Target, an orphan protein from Pseudoalteromonas: MSNEKQIIAEVAKFSDLNAAFKAVEANIVELGEERVSWDGDTSQEAVIKNKRLVEYYNKQRLQLLELEPSLAESSVIN

Starting antibody Fv, with heavy and light chains each numbered sequentially: VH: QVQLTESGPGLVAPSQSLSITCTVSGFSLTSSEIHWVRQPPGKGLEWLVVIGSGGNKHYNSALKSRLSISKDNSKSQVFLKMNSLQTDDTAMYYCARIGKPNYWGQGTTLTVSS VL: DIELTQSPATLSVTPGDSVSLSCRASQSTFSFLHWYQQKSHESPRLLIKYGFARVSGIPSRFSGSGSGTDFTLSINSVETEDFGMYFCQQDWYIPLTFGGGTKLEIK

Predicted starting complex, target first:
């Protein structure tokens, strides 16, 4: 009972996992492409904030890849 | 059409100073940073300095004492100066916009030789 | 400074072979690691951003993987136009740093 329900739940999560993975990759690219100014507000806070957000999404991406490594086969940037 | 074009003296004697100009077109220096990167013959790339859209500057600390960077937004030009040249400063010098979008000039060769 | 160590230094292959190039960082770059190609007498050309994201216009035979300190550039079925130098570059920390490169050459 519990093993079969766990397998069914993980198959359903795989469907959501692909959508989540694509969203996470899009967030990494969007935030990484958003330039923190090299000018006077290159304060530690401004530069670190954007890079910390990319770091947060990168950790989520890695967690999704641990669940399903084949997700990486669809990684493409436009 | 985005272009970055480096121009410099080509050959300089040791102990003298280098001045290289990067002329950009297809974007404004008021909306973008410009980096300088060099590559000794047959070797890898070494990042030197960046000047931001508002004029703030960040230097490679190993070279900071010999480098200066400035720009003229109205002429679309960025200027790199390096003092106390030695033979190991011989390299291809590139100006580049690194990031979004990524554009590199064709580079200009500096040879430091007596 | 974050030091980037690329291996192998040289990779000799025949067109049609598939290859992997390694870049290892002295400390975590998280996903701030990018790959460039440089052909003889040309400027560097950006291939992959953020360890995984292929730049628009780059052939699909190029792909990137890894994060943190260990990154791989893969070329599936090398074509004659792919021979040249490949560099990794990080921008997590100033100064920006480049790896020493891997030369991809025809066997």
């Amino acid at each position: 009972m519990s093993n079969e329900k766990q397998i069914i739940a993980e198959v359903a999560k795989f469907s959501d996992l692909n959508a989540a993975f694509k969203a996470v990759e899009a967030n990494i690219v969007e935030l990484g492409e958003e330039r923190v100014s090299w000018d006077g507000d290159t304060s530690q806070e401004a530069v670190i904030k954007n890079k910390r957000l990319v770091e947060y999404y990168n950790k989520q991406r890695l967690q999704l890849l641990e669940l399903e490594p084949s997700l990486a086969e669809s990684s493409v940037i436009n | 059409q985005v272009q970055l074009t480096e121009s410099g003296p080509g050959l300089v004697a040791p102990s003298q100073s280098l001045s290289i100009t990067c002329t950009v077109s297809g974007f404004s220096l008021t909306s973008s940073e410009i980096h300088w990167v060099r590559q000794p013959p047959g070797k890898g790339l070494e990042w030197l300095v960046v000047i931001g859209s508002g004029g703030n500057k960040h230097y490679n600390s190993a070279l900071k004492s010999r480098l200066s960077i400035s720009k003229d937004n109205s002429k679309s030009q960025v200027f790199l100066k390096m003092n106390s040249l030695q033979t190991d400063d011989t390299a291809m010098y590139y100006c580049a916009r690194i990031g979004k979008p990524n554009y590199w000039g064709q580079g200009t060769t500096l040879t430091v030789s007596s | 400074d974050i030091e980037l160590t690329q291996s192998p230094a040289t990779l000799s292959v025949t067109p049609g072979d598939s290859v992997s190039l390694s870049c290892r960082a002295s400390q975590s770059t998280f996903s701030f690691l990018h790959w460039y190609q440089q052909k003889s007498h040309e400027s560097p050309r950006l291939l992959i951003k953020y360890g995984f994201a292929r730049v628009s216009g780059i052939p699909s035979r190029f792909s990137g993987s890894g994060s943190g300190t260990d990154f791989t550039l893969s070329i599936n079925s090398v074509e004659t136009e792919d021979f040249g130098m490949y560099f990794c570059q990080q921008d997590w920390y100033i100064p920006l740093t480049f790896g020493g490169g891997t030369k991809l050459e025809i066997k």

All structures and binding outcomes here were computed, not measured.

## Design 1

Light R54N produced much weaker predicted binding than the starting design. In CDR-L2, the arginine had only grazed target S75, V76 and I77. The variant could not be placed reliably, and such marginal contacts did not explain so large a loss.

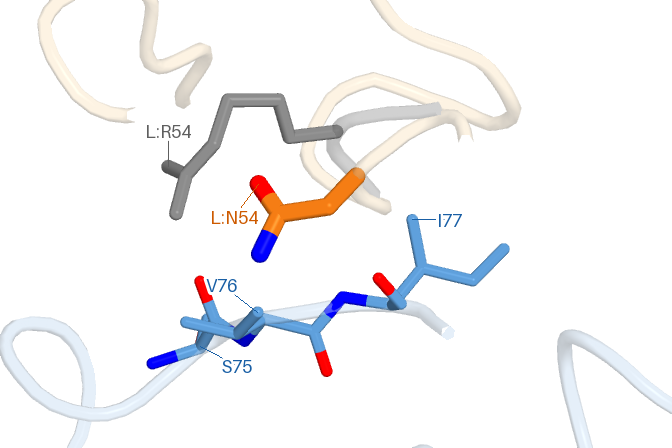
Light R54N overlaid on the earlier pose near target S75, V76 and I77, with the old side chain gray, the new one orange and target residues blue. Throughout, dashed lines are the polar contacts of just the one model drawn; the text counts only contacts that most of the models share.

## Design 2

Light Y50E likely made a far poorer binder than the current lead, still the starting design. This CDR-L2 tyrosine had rested against target I28, V29 and G32 and hydrogen-bonded to E33 and the G32 backbone. No dependable pose emerged, plausibly because glutamate brought negative charge to a nonpolar patch beside target E33.

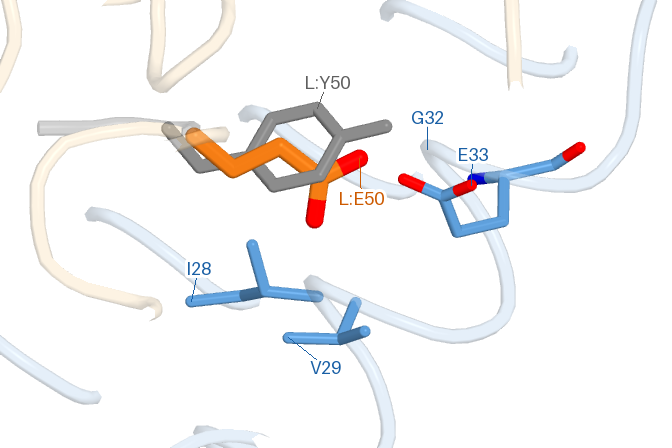
Light Y50E overlaid on the earlier pose, with target I28, V29, G32 and E33.

## Design 3

With light S31G, the binder ranked alongside the current lead in predicted binding. The CDR-L1 serine had leaned on target N58, which glycine only brushed. New contacts may have compensated: the light F30 backbone hydrogen-bonded to target N58, and light F32 met target R35.

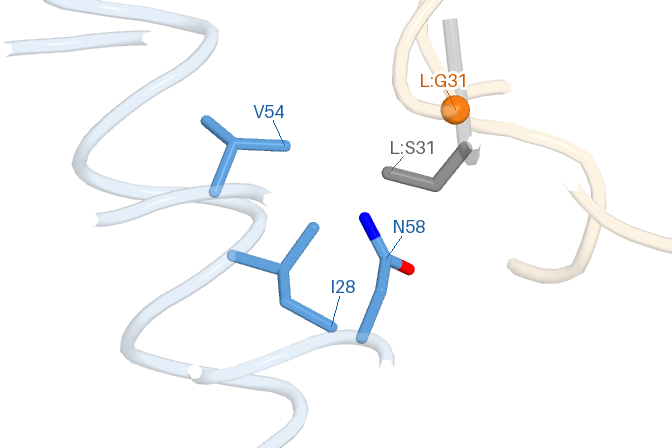
Light S31G with target I28, V54 and N58.

## Design 4

In the light Y50L variant, the modelled hold on the target was about unchanged. Leucine kept contact with target V29 and G32 but lost I28 and both hydrogen bonds, while heavy K100 gained a salt bridge to target E33. Nonpolar bulk apparently sufficed when another residue attended to that acid.

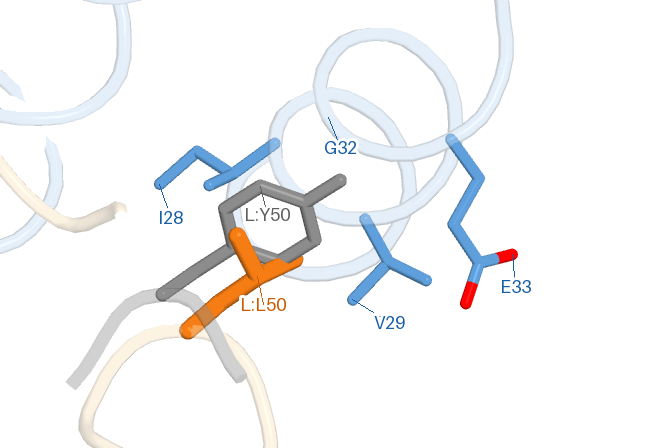
Light Y50L with target I28, V29, G32 and E33.

## Design 5

Set against the current lead, light F52D was far inferior in computed binding. The CDR-L2 phenylalanine had covered target E25, I28, V29 and R61, whereas the variant's placement was uncertain. Aspartate probably failed to replace that broad nonpolar face and may have been repelled by target E25.

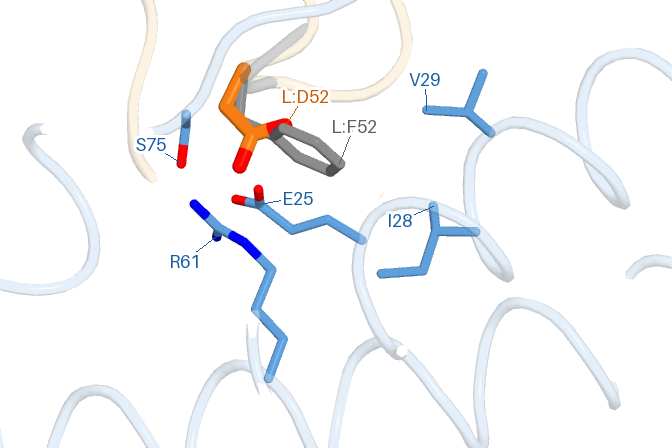
Light F52D overlaid on the earlier pose, with target E25, I28, V29, R61 and S75.

## Design 6

When the binder took on light Y50M, its predicted engagement was roughly preserved. Methionine lay against target I28 and G32 without tyrosine's hydrogen bonds. Heavy K100 again paired with target E33, and light F32 reached target R35. As with leucine, a sizeable uncharged side chain seemed adequate.

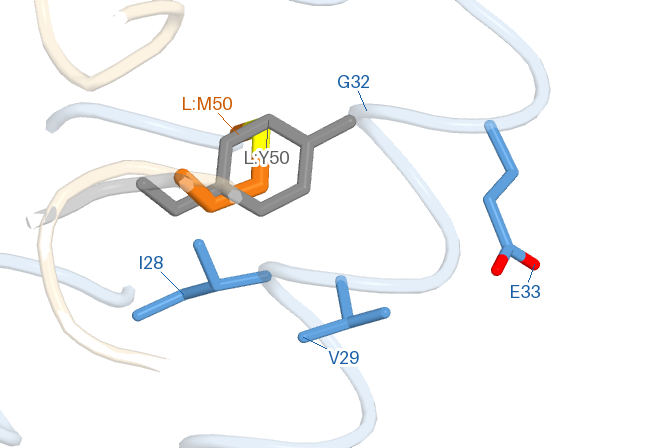
Light Y50M with target I28, V29, G32 and E33.

## Design 7

Heavy G54Q/light F32Y produced tighter predicted binding and became the current lead. In CDR-L1, phenylalanine had contacted target K51 and V54; tyrosine kept V54, reached G32 and hydrogen-bonded to the G32 backbone. In CDR-H2, glutamine found no lasting partner, and both the glycine's backbone hydrogen bond and heavy N56's contact with target D39 disappeared. The new hydroxyl offered a plausible explanation, but neither replacement was tested alone.

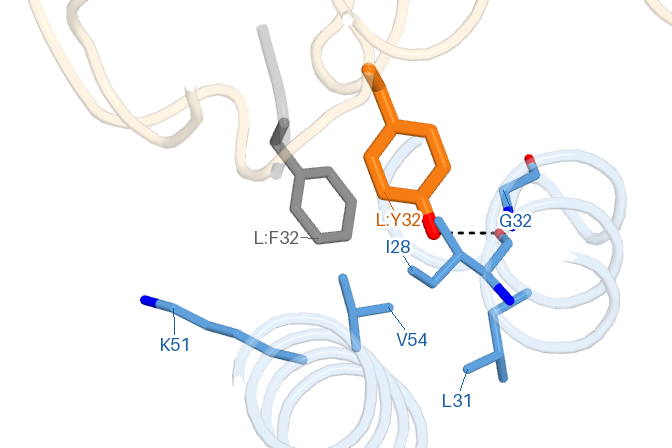
Light F32Y with target I28, L31, G32, K51 and V54.

## Design 8

Heavy E33L likely made a much poorer binder than the current lead. The CDR-H1 glutamate had formed a salt bridge with target R35 and lain against W38. The variant had no trustworthy pose, suggesting that a nonpolar side chain could not stand in for the charge pair.

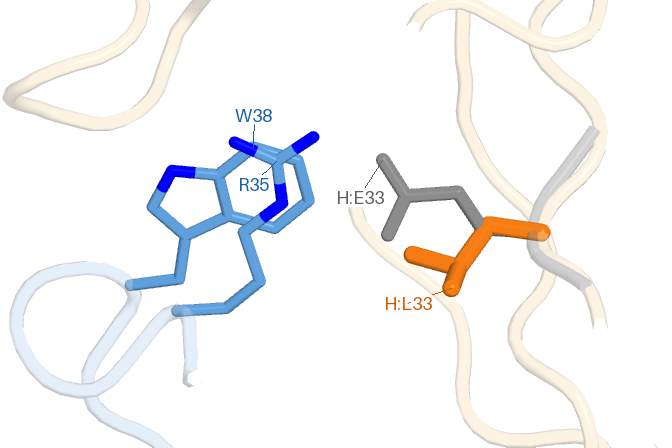
Heavy E33L overlaid on the earlier pose, with target R35 and W38.

## Design 9

With light S31A, predicted binding ranked about level with the current lead. Serine's hydrogen bond to target N58 gave way to faint contact with I28 and N58. Heavy N56 gained a hydrogen bond to the target G40 backbone, while light R54 lost a backbone bond to target S75. As with glycine, the hydroxyl appeared dispensable.

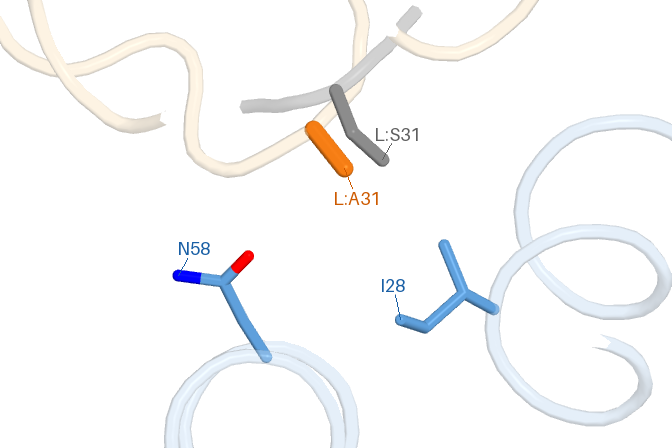
Light S31A with target I28 and N58.

## Design 10

In the light Y50R variant, the modelled hold was far weaker. Tyrosine had contacted target V29 and I77 and hydrogen-bonded to E33. Arginine might in principle have paired with that acid, yet no reliable pose formed. Its charge may have suited neither the nonpolar patch nor nearby light K49.

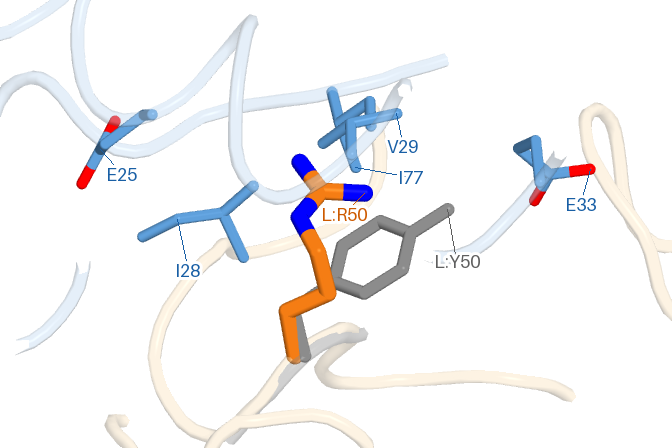
Light Y50R overlaid on the earlier pose, with target E25, I28, V29, E33 and I77.

## Design 11

Compared with the current lead, light W92H was greatly inferior in computed binding. The CDR-L3 tryptophan had lain against target S37 and V54, with a backbone hydrogen bond to S37. The variant's position was unresolved. Histidine could offer the same backbone, so its smaller, more polar ring was the likelier cause.

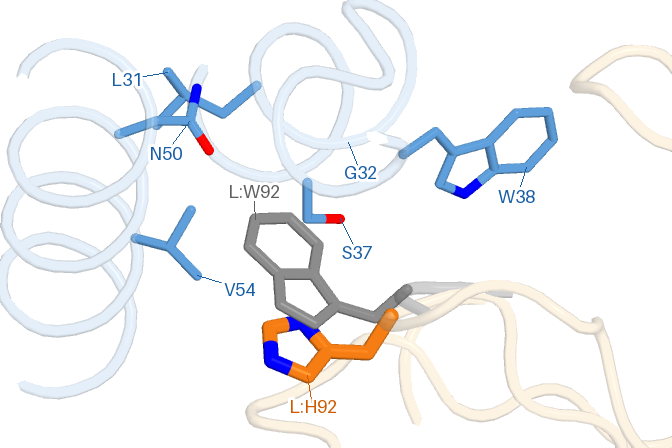
Light W92H overlaid on the earlier pose, with target L31, G32, S37, W38, N50 and V54.

## Design 12

With light F30I added, predicted engagement was enhanced, and this became the current lead. The CDR-L1 phenylalanine had contacted target K51, V54 and E55; isoleucine sat against E55 and N58. Light S67, in the framework, gained a hydrogen bond to target N58 and contact with L62, and the light W92 backbone bonded to target K51. Light S31 lost its bond to target N58, and light Y50 and A53 left target I77. The smaller side chain may have let the light chain settle more favorably along the target helix.

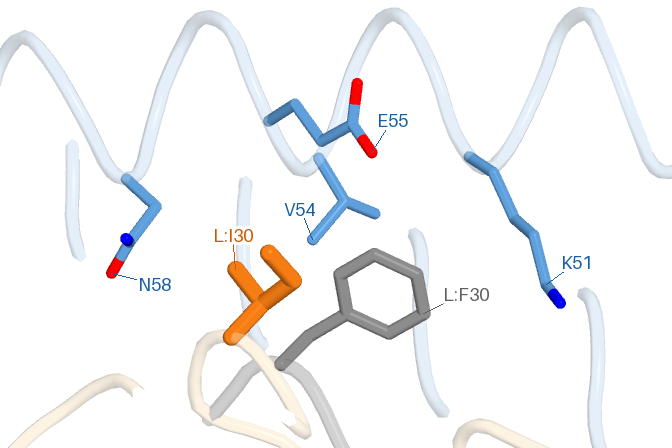
Light F30I with target K51, V54, E55 and N58.

## Design 13

Light Y50A/D91E produced much weaker predicted binding, with no dependable pose. Tyrosine had covered target V29, G32 and E33 and hydrogen-bonded to E33's side chain and backbone. The CDR-L3 aspartate had bonded to target R35 through its own backbone. Lost bulk, a longer acid or both could have been responsible.

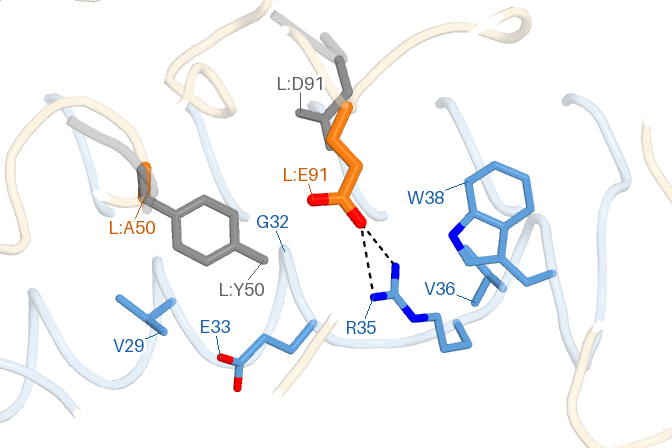
Light Y50A/D91E with target V29, G32, E33, R35, V36 and W38.

## Design 14

Light K49Q likely left the binder on par with the current lead. The framework lysine's salt bridge to target E33 vanished, and glutamine made no persistent contact. Light Y50 also lost some of its contact with that acid, but heavy K100 formed a salt bridge to it, perhaps compensating.

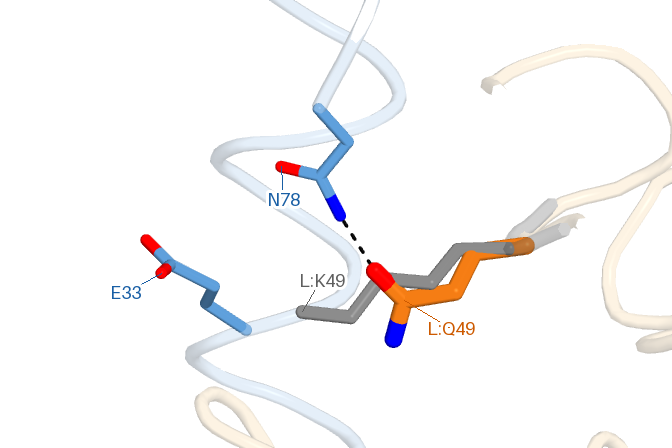
Light K49Q with target E33 and N78.

## Design 15

With light Y50R, now on the lead containing light I30, predicted binding ranked far lower. Tyrosine had contacted target V29, G32 and E33, with hydrogen bonds to E33. The arginine variant again could not be placed reliably, supporting the inference that this site disfavored charge.

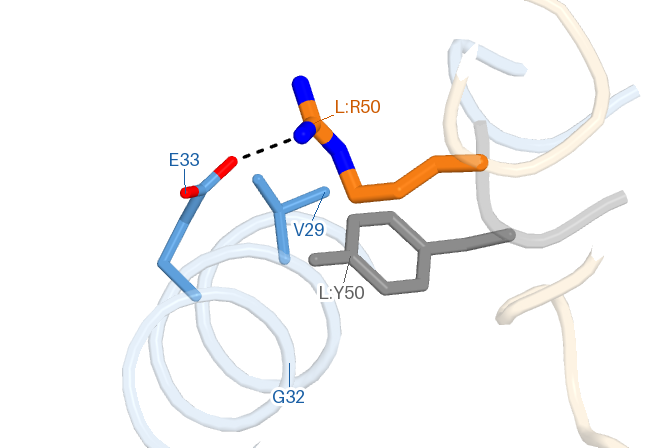
Light Y50R with target V29, G32 and E33.

## Design 16

In the light A53E variant, the modelled hold was much weaker and the pose uncertain. The CDR-L2 alanine had only skimmed target V29, so little contact stood to be lost. A larger, charged side chain may have crowded this nonpolar spot on an otherwise acidic helix.

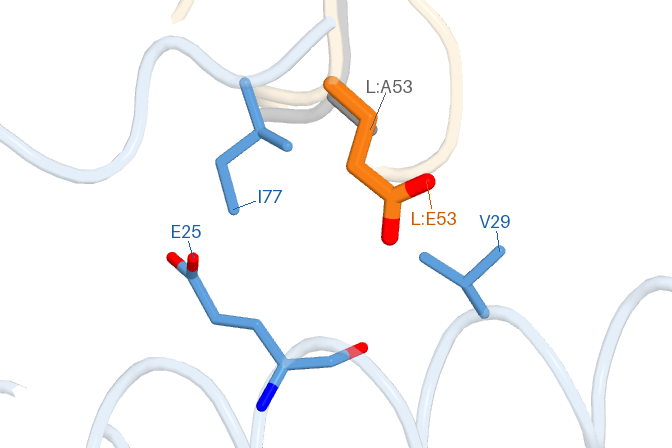
Light A53E overlaid on the earlier pose, with target E25, V29 and I77.

## Design 17

Set against the current lead, heavy G52D was superior in computed binding and was carried forward. The CDR-H2 glycine had made no steady contact; aspartate hydrogen-bonded to the target G40 backbone, despite lying near the like charge of D39. Heavy E33 and light D91 both gained salt bridges to target R35, and the light D91 backbone bonded to target W38, while light Y32 lost contact with target R35. Better anchoring of this target loop presumably outweighed the repulsion.

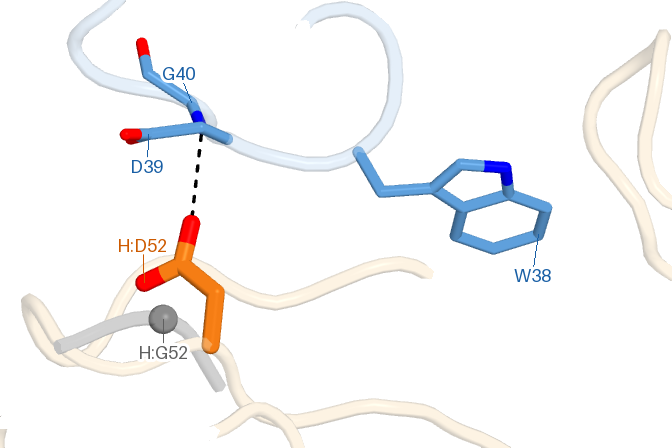
Heavy G52D with target W38, D39 and G40.

## Final design and target preferences

The best design combined heavy G52D/G54Q with light F30I/F32Y. Its predicted binding was far better than the start's, with a confidently modelled interface.

Final sequence: VH: QVQLTESGPGLVAPSQSLSITCTVSGFSLTSSEIHWVRQPPGKGLEWLVVIDSQGNKHYNSALKSRLSISKDNSKSQVFLKMNSLQTDDTAMYYCARIGKPNYWGQGTTLTVSS VL: DIELTQSPATLSVTPGDSVSLSCRASQSTISYLHWYQQKSHESPRLLIKYGFARVSGIPSRFSGSGSGTDFTLSINSVETEDFGMYFCQQDWYIPLTFGGGTKLEIK

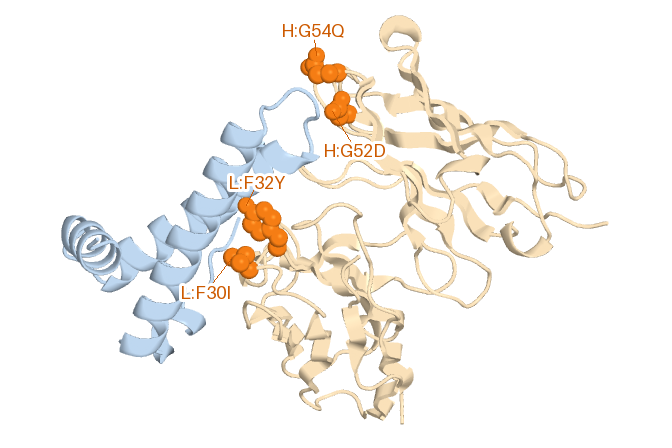
The final complex, with the target pale blue, the binder pale orange and side chains differing from the start as orange spheres.

Around target R35 and W38, the predictions favored acids at heavy 33 and light 91 to pair with the arginine, while heavy H35 and V50 and light I94 and L96 surrounded the tryptophan. The adjoining target G40 and D41 were met by polar residues: heavy D52, Q54 and N56.

Along target E25 to E33, they favored an aromatic at light 52, a small residue at light 53 and uncharged bulk at light 50, where tyrosine, leucine and methionine performed similarly. Target E33 could take either light K49 or heavy K100 as its charged partner. Light Y32 bonded to the target G32 backbone, though its benefit was seen only together with heavy Q54.

Along target K51 to L62, they favored tryptophan at light 92 and isoleucine over phenylalanine at light 30, supported by light S67. Light 31 tolerated serine, glycine or alanine.

The predictions argued against either charge at light 50, acids at light 52 or 53, leucine at heavy 33, histidine at light 92, the light Y50A/D91E pair and, for reasons the contacts left unclear, asparagine at light 54.